Mutating a minibinder against UTP--glucose-1-phosphate uridylyltransferase

The target was this enzyme from Corynebacterium, or possibly one domain of it: MLDDDEDYFAVMLPDDVIEPTAAMSEMIRVRQEHGGSVLLAVEVDRAHVSNYGVFDIENTDEDSVKKVVGMVEKPAVEDAPSNLVATGRYLLDRAIFDALRRIEPGKGVEIQLTDAIDLLISEGHPVHVVVHDGIRHDLGNPAGFIPASVEFGLRHPKYGPALFRDFEEILEKYRPHYEEM

The starting design was a 75-residue minibinder: GLEEEFDKMYKKLKKEYDKYVKDFFEEYKDEIENQEESVYPKIDEFAAYAQLMQHTMKLLNPNYEPEPLIIPFKN

Predicted structure:
Amino acid sequence: MLDDDEDYFAVMLPDDVIEPTAAMSEMIRVRQEHGGSVLLAVEVDRAHVSNYGVFDIENTDEDSVKKVVGMVEKPAVEDAPSNLVATGRYLLDRAIFDALRRIEPGKGVEIQLTDAIDLLISEGHPVHVVVHDGIRHDLGNPAGFIPASVEFGLRHPKYGPALFRDFEEILEKYRPHYEEM
Amino acid sequence: GLEEEFDKMYKKLKKEYDKYVKDFFEEYKDEIENQEESVYPKIDEFAAYAQLMQHTMKLLNPNYEPEPLIIPFKN
């Protein structure tokens, strides 16, 4: 897993692409200031919190950084401790491996991480979140995957210019179809 | 037919993906090890493109499973 001189690691789960792509710098800074593990949070509509791991938080002296005091996987809406939910970005202290060995096996990966992080918090390990104010693309859904592909294709320095012209032609071709609706 | 064309596209993209991942870690291993601030935006960008490639591969081959990306750091 980690060599003896590796104290922490980033995990980037496959379904989440974020914008702007500057989250790693902030998560590293927060680790350097507070120690322990740092996760990325987004605020969602309360009606949707039951789909996510939800943070129970306390304020710090930075609006974009919260201390995590607990974490609940897919809570009922009325039981959710906040509207701040985990995205697929984790900066985990090596202590997580001991916690993973002690939690109940056989659960899905995201549930195991939630349980392990909650265990670390209960034992006094620091856990913080960076609140991301940008966009999160869900790649597991075509409505998320296609726009994300267009965005990152267009920003590509080599391919972007030609793709822009291709997309202009496609959109112009379909303009009459959607304007008649 | 279409099945053979999708399999050909999948194999090509899988080869490009494996090279992309390998090249990233070979190019930036020192910057990651030294925790240079300039590498962090490159990690975020790398993750975005890698994840898009993984999902394209899943479309071409439903048996392919996208995987987490993991980057270890020293003190």
């Amino acid at each position: 897993m980690l060599d003896d001189d590796e104290d922490y690691f980033a995990v980037m789960l496959p379904d989440d692409v974020i914008e702007p792509t500057a989250a790693m710098s902030e998560m590293i800074r927060v680790r350097q200031e507070h120690g322990g593990s740092v996760l990325l949070a987004v605020e969602v509509d309360r009606a949707h919190v039951s789909n996510y791991g939800v943070f129970d938080i306390e304020n710090t002296d930075e609006d974009s950084v919260k201390k995590v005091v607990g974490m609940v996987e897919k809570p009922a809406v009325e039981d959710a401790p906040s509207n701040l939910v985990a995205t697929g970005r984790y900066l985990l202290d090596r202590a997580i491996f001991d916690a993973l060995r002690r939690i109940e096996p056989g659960k899905g990966v995201e549930i195991q991480l939630t349980d392990a992080i909650d265990l670390l918090i209960s034992e006094g390990h620091p856990v913080h979140v960076v609140v991301h104010d940008g966009i999160r693309h869900d790649l597991g859904n075509p409505a998320g995957f296609i726009p994300a592909s267009v965005e990152f294709g267009l920003r590509h320095p080599k391919y972007g210019p030609a793709l822009f012209r291709d997309f202009e032609e496609i959109l112009e071709k379909y303009r009459p179809h959607y304007e008649e609706m | 037919g279409l099945e053979e064309e999708f399999d050909k596209m999948y194999k090509k993209l899988k080869k490009e993906y494996d090279k992309y991942v390998k090249d990233f870690f070979e190019e930036y291993k020192d910057e990651i090890e030294n925790q240079e601030e300039s590498v962090y935006p490159k990690i975020d960008e790398f993750a975005a493109y890698a994840q898009l490639m993984q999902h394209t591969m899943k479309l071409l081959n439903p048996n392919y499973e996208p995987e987490p990306l993991i980057i270890p750091f020293k003190n």

The site had two parts. The binder's second helix lay across the target's Leu13–Val17, Thr21–Ile28 and a largely hydrophobic patch around Leu139, Phe145 and Phe152. The binder's C-terminal strand paired, backbone to backbone, with the target's strand from Asp7 to Met12.

Every structure and every change in binding here was computed, not measured. Each variant was built on the best design so far, the working design, and compared with it.

1. We begin with Gln54→His, in the second helix, where the glutamine only grazed the target's Pro14. The predicted effect was a looser hold. The histidine packed against Pro14, but the binder's neighbouring His55 lost hydrogen bonds to the target's Pro14 backbone and Asp15. The new ring may have unsettled its surroundings.

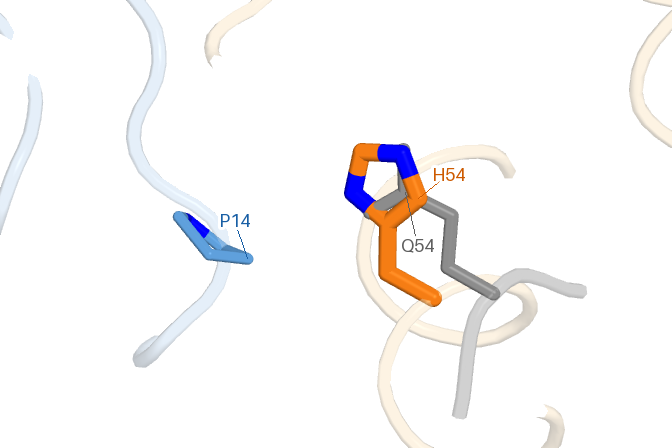
Gln54→His beside the target's Pro14, with the old side chain gray, the new one orange and target residues blue. In every panel, a dashed line is a polar contact in that particular model; some don't hold up in repeat predictions, and the text doesn't count them.

2. Next came Tyr49→Leu, Pro68→Val, Ile70→Asp and Lys74→Val. On the target, Tyr49 had touched Phe152 and His156, Pro68 had rested on Leu13, Ile70 had skimmed the strand, and Lys74 had formed a salt bridge with Asp5. Together, the mutations pushed predicted binding downward. Leu49 found no lasting partner, Val68 stayed on Leu13, and Val74 traded the salt bridge for packing on Glu6. Aspartate is also a poor strand former, so several causes were plausible.

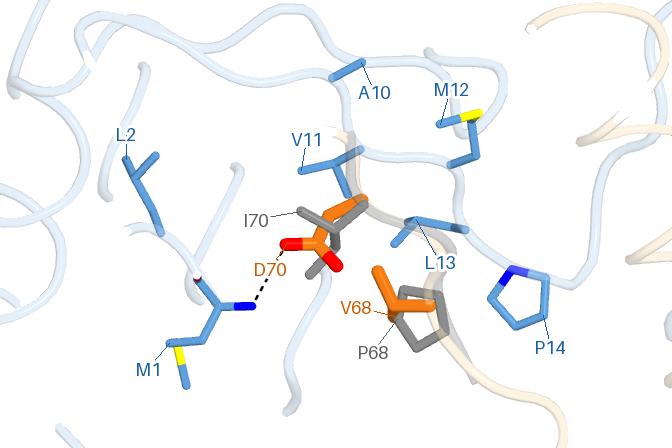
Pro68→Val and Ile70→Asp near the target's Leu2 and Ala10–Pro14.

3. This variant combined Glu45→Asn, Ala48→Asp, Gln51→Trp and Ile71→Val. Glu45 had paired with the target's Arg155, Ala48 had touched Phe152, Gln51 had hydrogen-bonded to Arg89 and the Leu13 backbone, and Ile71 had contacted Ala10 and Met12. Compared with the working design, predicted binding was far looser, and the complex could not be modelled reliably. A charge beside Phe152, or a bulky ring in glutamine's polar niche, could have been responsible.

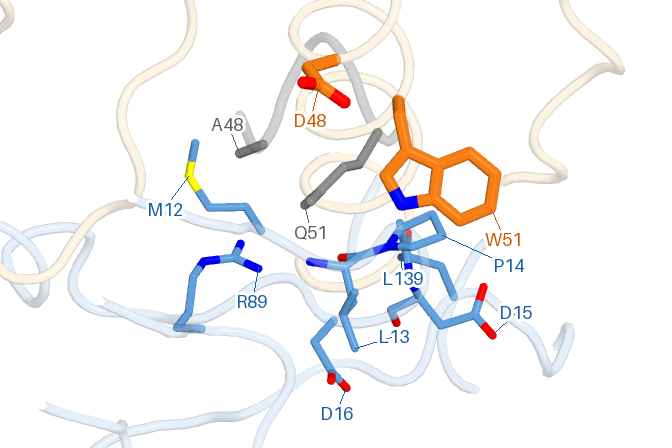
Gln51→Trp and Ala48→Asp laid onto the earlier design's pose, near the target's Met12–Asp16, Arg89 and Leu139.

4. Now take Gln35→Tyr, Pro68→Gly, Pro72→Asn and Phe73→Ala. The first three positions had touched the target's Tyr8, Leu13 and Glu6, respectively, while Phe73 had nestled among Tyr8, Phe9, Ile28 and Leu91. Set against the working design, the variant's predicted binding was inferior. Tyr35 packed on Tyr8, but the other new residues made only glancing contact. Emptying the hydrophobic pocket around position 73 was a likely cost, though it was not tested alone.

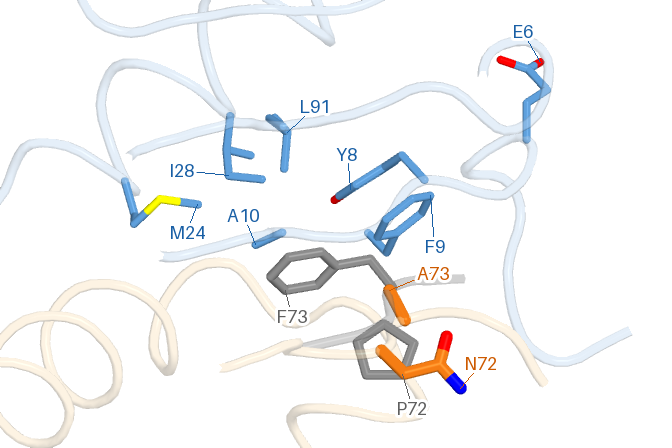
Phe73→Ala and Pro72→Asn near the target's Glu6, Tyr8, Phe9, Ile28 and Leu91.

5. The mutations here were Tyr40→Phe, Ile43→Val, Tyr49→Gln and His55→Asp. Tyr40 had covered the target's Met24, Ser25 and Ile28, Ile43 had touched Met12, and Tyr49 had reached Phe152 and His156. His55 had hydrogen-bonded to Asp15 and nearby backbone. The predicted hold was much looser, with no dependable placement of the binder. One suspect was Asp55, whose negative charge would have faced the target's Asp15.

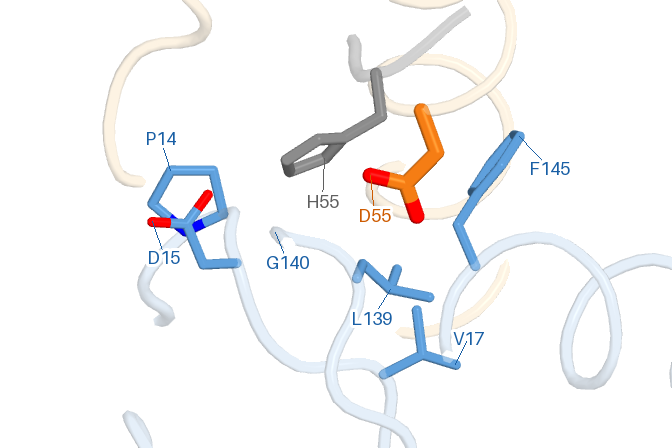
His55→Asp near the target's Pro14, Asp15, Leu139 and Phe145.

6. Glu36→Ile altered a loop residue that had no persistent contact with the target. Basically, it pushed predicted binding upward, and this became the working design. The isoleucine made no lasting contact either, and the binder's Leu69 and Ile71 stopped packing on the target's Met12. The contacts did not explain the gain.

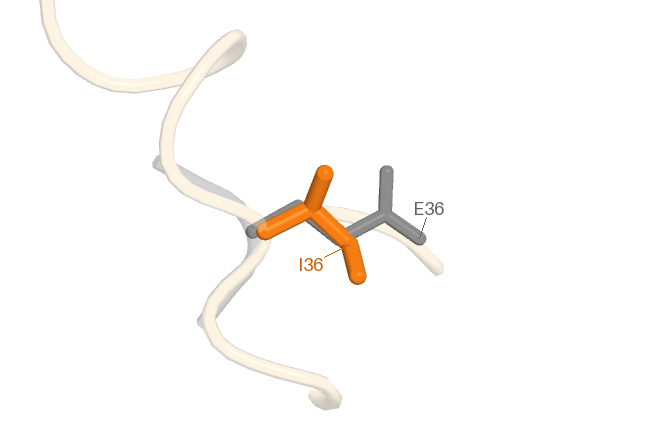
Glu36→Ile, with no target residue close enough to be drawn.

7. Then came Tyr40→Met, Pro66→Ile, Ile70→Val and Pro72→Trp. Tyr40 had lain on the target's Met24, Ser25 and Ile28, Pro66 on Pro14 and Pro72 on Glu6, with Ile70 brushing the strand. These mutations produced looser predicted binding. The first three positions kept their partners, and Trp72 reached the target's Asp7, Phe9 and Phe97. Replacing two prolines may have cost the binder's tail more in rigidity than the new packing repaid.

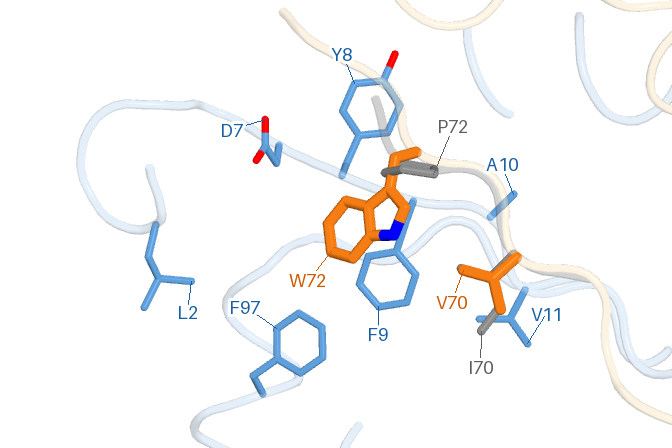
Pro72→Trp and Ile70→Val near the target's Asp7–Val11 and Phe97.

8. Tyr49→Leu and Ile70→Val returned as a pair. Tyr49 had packed on the target's Phe152 and His156 and hydrogen-bonded to the Phe152 backbone, whereas Ile70 had only skimmed Phe9 to Val11. The variant's predicted binding was far inferior. Leu49 had no stable contact, and Val70 skimmed the same residues. The drop could not be assigned to either mutation, and the contacts left its size unexplained.

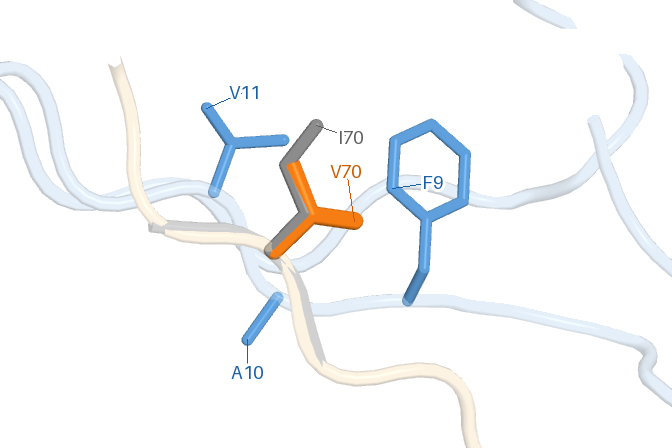
Ile70→Val beside the target's Phe9, Ala10 and Val11.

9. Consider Asp44→Lys, Leu52→His, Pro66→Lys and Phe73→Tyr. Asp44 had hydrogen-bonded to the backbone of the target's Ala23 and Met24, Leu52 had sat among Leu139, Phe145 and Phe152, Pro66 had touched Pro14, and Phe73 had filled its pocket. The predicted hold was far looser, and no trustworthy complex emerged. Lysine cannot accept hydrogen bonds as aspartate does, and polar groups entered two hydrophobic sites, so any of these could have contributed.

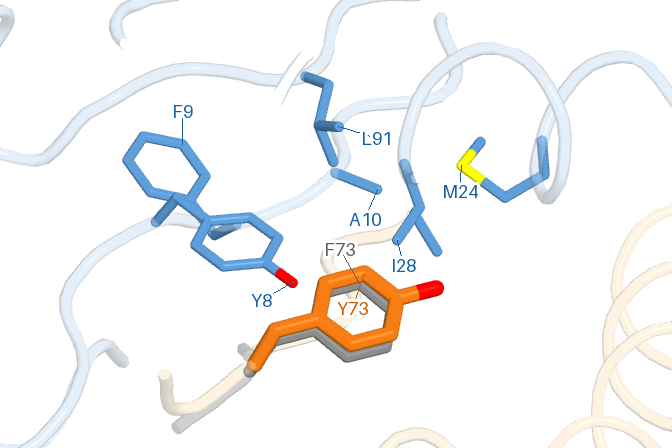
Phe73→Tyr among the target's Tyr8, Phe9, Ala10, Met24, Ile28 and Leu91.

10. Glu37→Pro came at the start of the second helix, where the glutamate just brushed the target's Ser25. It left predicted binding about where it was, and the working design stayed. Proline made the same faint contact, and was probably tolerated because a helix's first turn accommodates it well.

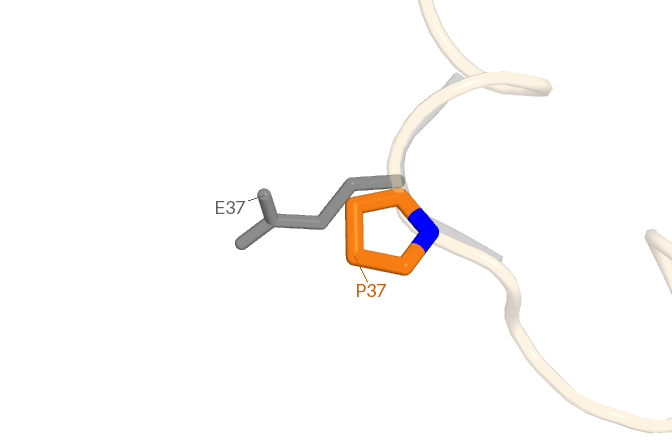
Glu37→Pro, with no target residue near enough to appear.

11. Asp44→Asn and Glu45→Ile changed two neighbouring acids. Asp44 had bonded to the target's Ala23 and Met24 backbone, and Glu45, in the working design, to Thr21 and Arg155. The pair produced looser predicted binding. Asn44 bonded to the Thr21 backbone instead, and Ile45 merely packed on Thr21. Both charges plausibly mattered, since aspartate suits the exposed backbone NH groups at the start of a helix, and glutamate complements arginine.

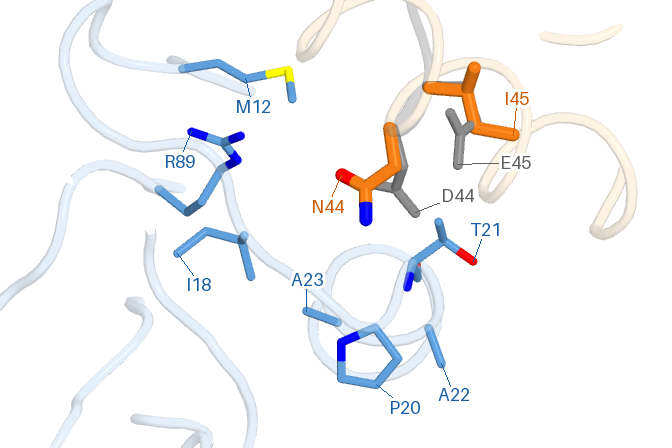
Asp44→Asn and Glu45→Ile near the target's Pro20–Ala23 and Arg89.

12. Ile71→Val was now made alone, at a residue whose backbone hydrogen-bonded to the target's Ala10. Its predicted binding was essentially indistinguishable from the working design's, and it was not kept. Valine preserved that bond, and the binder's Leu69 regained packing on the target's Met12. Either branched side chain apparently supported the strand.

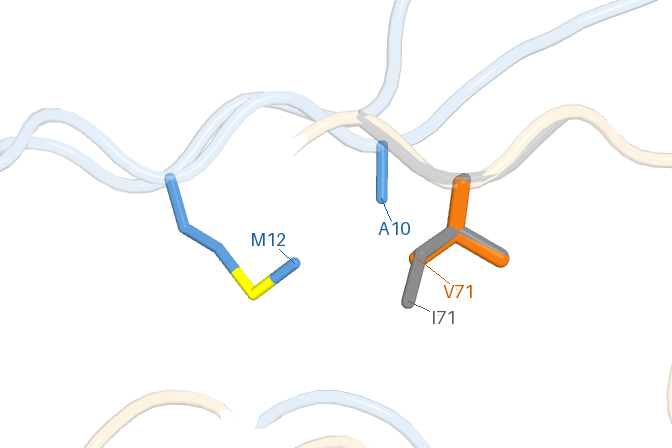
Ile71→Val beside the target's Ala10 and Met12.

13. His55→Trp replaced a residue that had hydrogen-bonded to the target's Asp15 and the backbone of Pro14 and Leu139, while packing on Phe145. The predicted hold was neither tighter nor looser, so histidine stayed. Tryptophan kept only the Pro14 hydrogen bond, but packed across Asp15, Leu139, Gly140 and Phe145. Broader packing perhaps made up for the lost bonds.

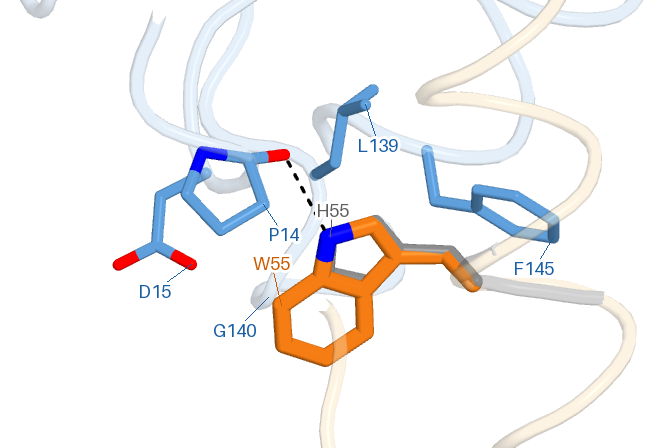
His55→Trp among the target's Pro14, Asp15, Leu139, Gly140 and Phe145.

14. Gln35→Asn came with Glu45→Phe. Gln35 had hydrogen-bonded to the target's Tyr8, and Glu45 had engaged Thr21 and Arg155. Basically, these pushed predicted binding sharply downward. The shorter Asn35 no longer reached Tyr8, and Phe45 lay against Arg155 without a salt bridge. As in variant 11, losing the acid was a plausible cause, but again it was not isolated.

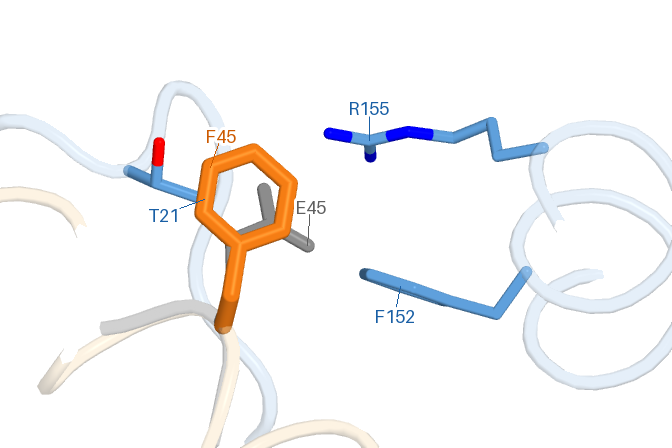
Glu45→Phe near the target's Thr21, Phe152 and Arg155.

15. This variant carried Phe46→Trp, Ala48→Thr, Glu67→Gln and Ile71→Val. Phe46 had had no lasting target contact, Ala48 had touched the target's Phe152, Glu67 had grazed Pro14, and Ile71 had paired with Ala10. The combination produced tighter predicted binding, and all four were carried forward. Thr48 packed on both Thr21 and Phe152, while the other three kept their old roles. Threonine may have filled that gap better, but the credit belonged to the set, in which Val71 alone had been neutral.

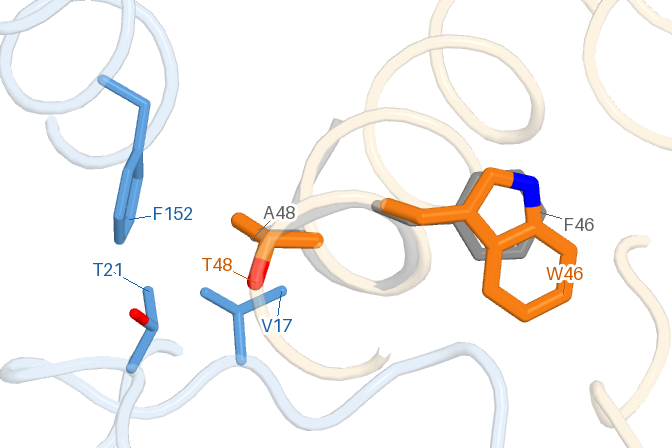
Ala48→Thr and Phe46→Trp near the target's Val17, Thr21 and Phe152.

16. Next were Leu52→Val and Gln67→Asp. Leu52 had packed against the target's Leu139, Phe145 and Phe152, and Gln67 had only brushed Pro14. Against the working design, predicted binding was inferior. Asp67 still brushed Pro14, but Val52 scarcely reached the hydrophobic patch. Valine was probably too short there, and it also suits a helix less well.

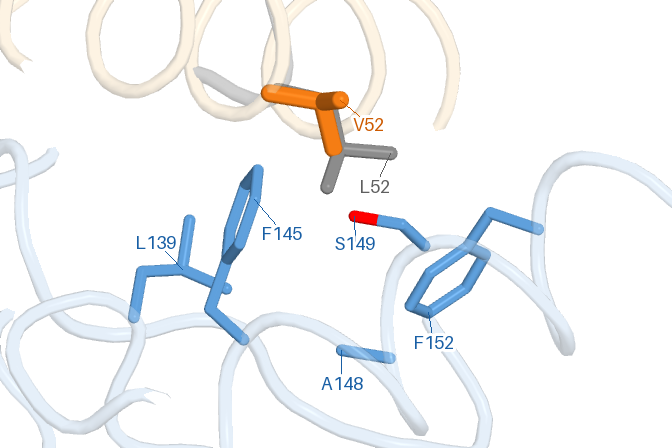
Leu52→Val facing the target's Leu139, Phe145, Ala148, Ser149 and Phe152.

17. Glu33→Asp was paired with Tyr49→Thr. Glu33, in the first helix, had had no regular target partner, while Tyr49 had contacted the target's Phe152 and His156. The predicted hold was tighter, and this became the working design. Neither new residue held a contact, and the binder's Gln35 lost its bond to the target's Tyr8, although Pro72 and Phe73 gained packing on the target's Leu2 and Ala10. The cause was unclear, but the tyrosine's contacts were evidently dispensable, so their loss alone was unlikely to explain variants 2 and 8.

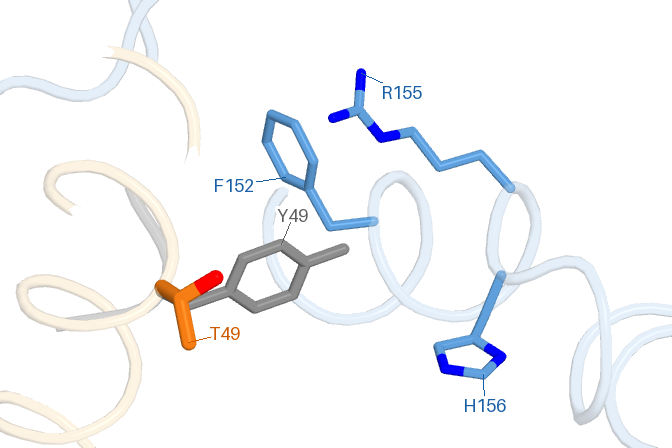
Tyr49→Thr near the target's Phe152, Arg155 and His156.

18. Tyr40→His and Phe73→Trp exchanged two rings. Tyr40 had covered the target's Met24, Ser25 and Ile28, and Phe73 had packed among Tyr8, Phe9, Ala10, Met24, Ile28 and Leu91. The pair pushed predicted binding downward. His40 kept its packing and added a hydrogen bond to Ser25, while Trp73 kept the strand pairing but lost Phe9. Histidine may have been too polar for its surface, or tryptophan too large for the pocket.

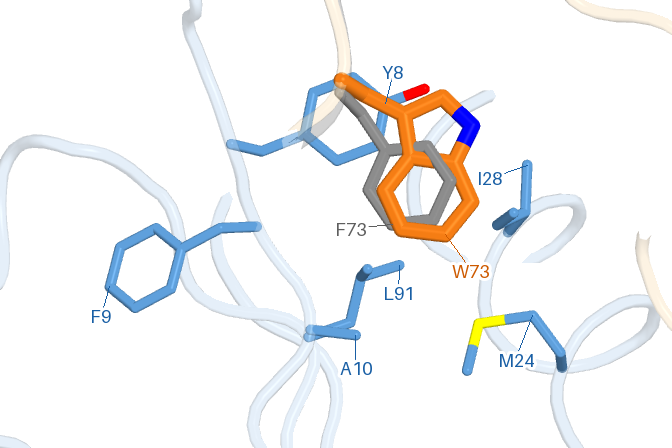
Phe73→Trp among the target's Tyr8, Phe9, Ala10, Met24, Ile28 and Leu91.

The best design overall was variant 17, predicted to bind far better than the start, with a confidently modelled interface. It carried Glu33→Asp, Glu36→Ile, Phe46→Trp, Ala48→Thr, Tyr49→Thr, Glu67→Gln and Ile71→Val.

Its sequence was: GLEEEFDKMYKKLKKEYDKYVKDFFEEYKDEIDNQIESVYPKIDEWATTAQLMQHTMKLLNPNYEPQPLIVPFKN

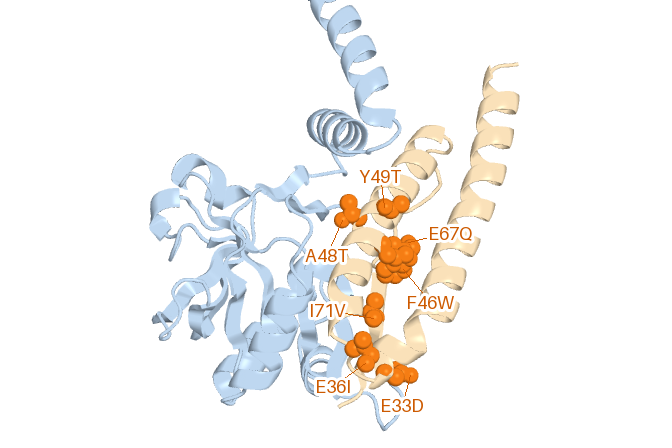
The whole final complex, with the target pale blue, the binder pale orange and side chains that differ from the start as orange spheres.

So what did this target want? The predictions favored a binder strand paired with the target's Asp7–Met12, with isoleucine or valine at 71 and phenylalanine at 73 in the pocket by Tyr8, Ile28 and Leu91. The best design also kept its prolines at 66, 68 and 72, and Lys74 against the target's Asp5.

Along the binder's helix, they favored Tyr40 over the target's Met24 and Ile28, Asp44 at the Ala23–Met24 backbone, Glu45 opposite Arg155, and Gln51 bonding to Arg89 and nearby backbone. Position 48 took a small side chain such as threonine, 52 a full-length leucine for the patch around Phe145, and 55 a ring able to donate a hydrogen bond, either histidine or tryptophan.

Variants fared worse in the predictions when they removed the acids at 44 or 45, placed an acid at 48 or 55, or replaced Leu52 or Phe73. Those mutations came in groups, so each warning is an inference, whereas histidine at 54 was unfavorable on its own. Extra contacts did not guarantee a predicted gain, and several retained mutations made no lasting contact with the target at all.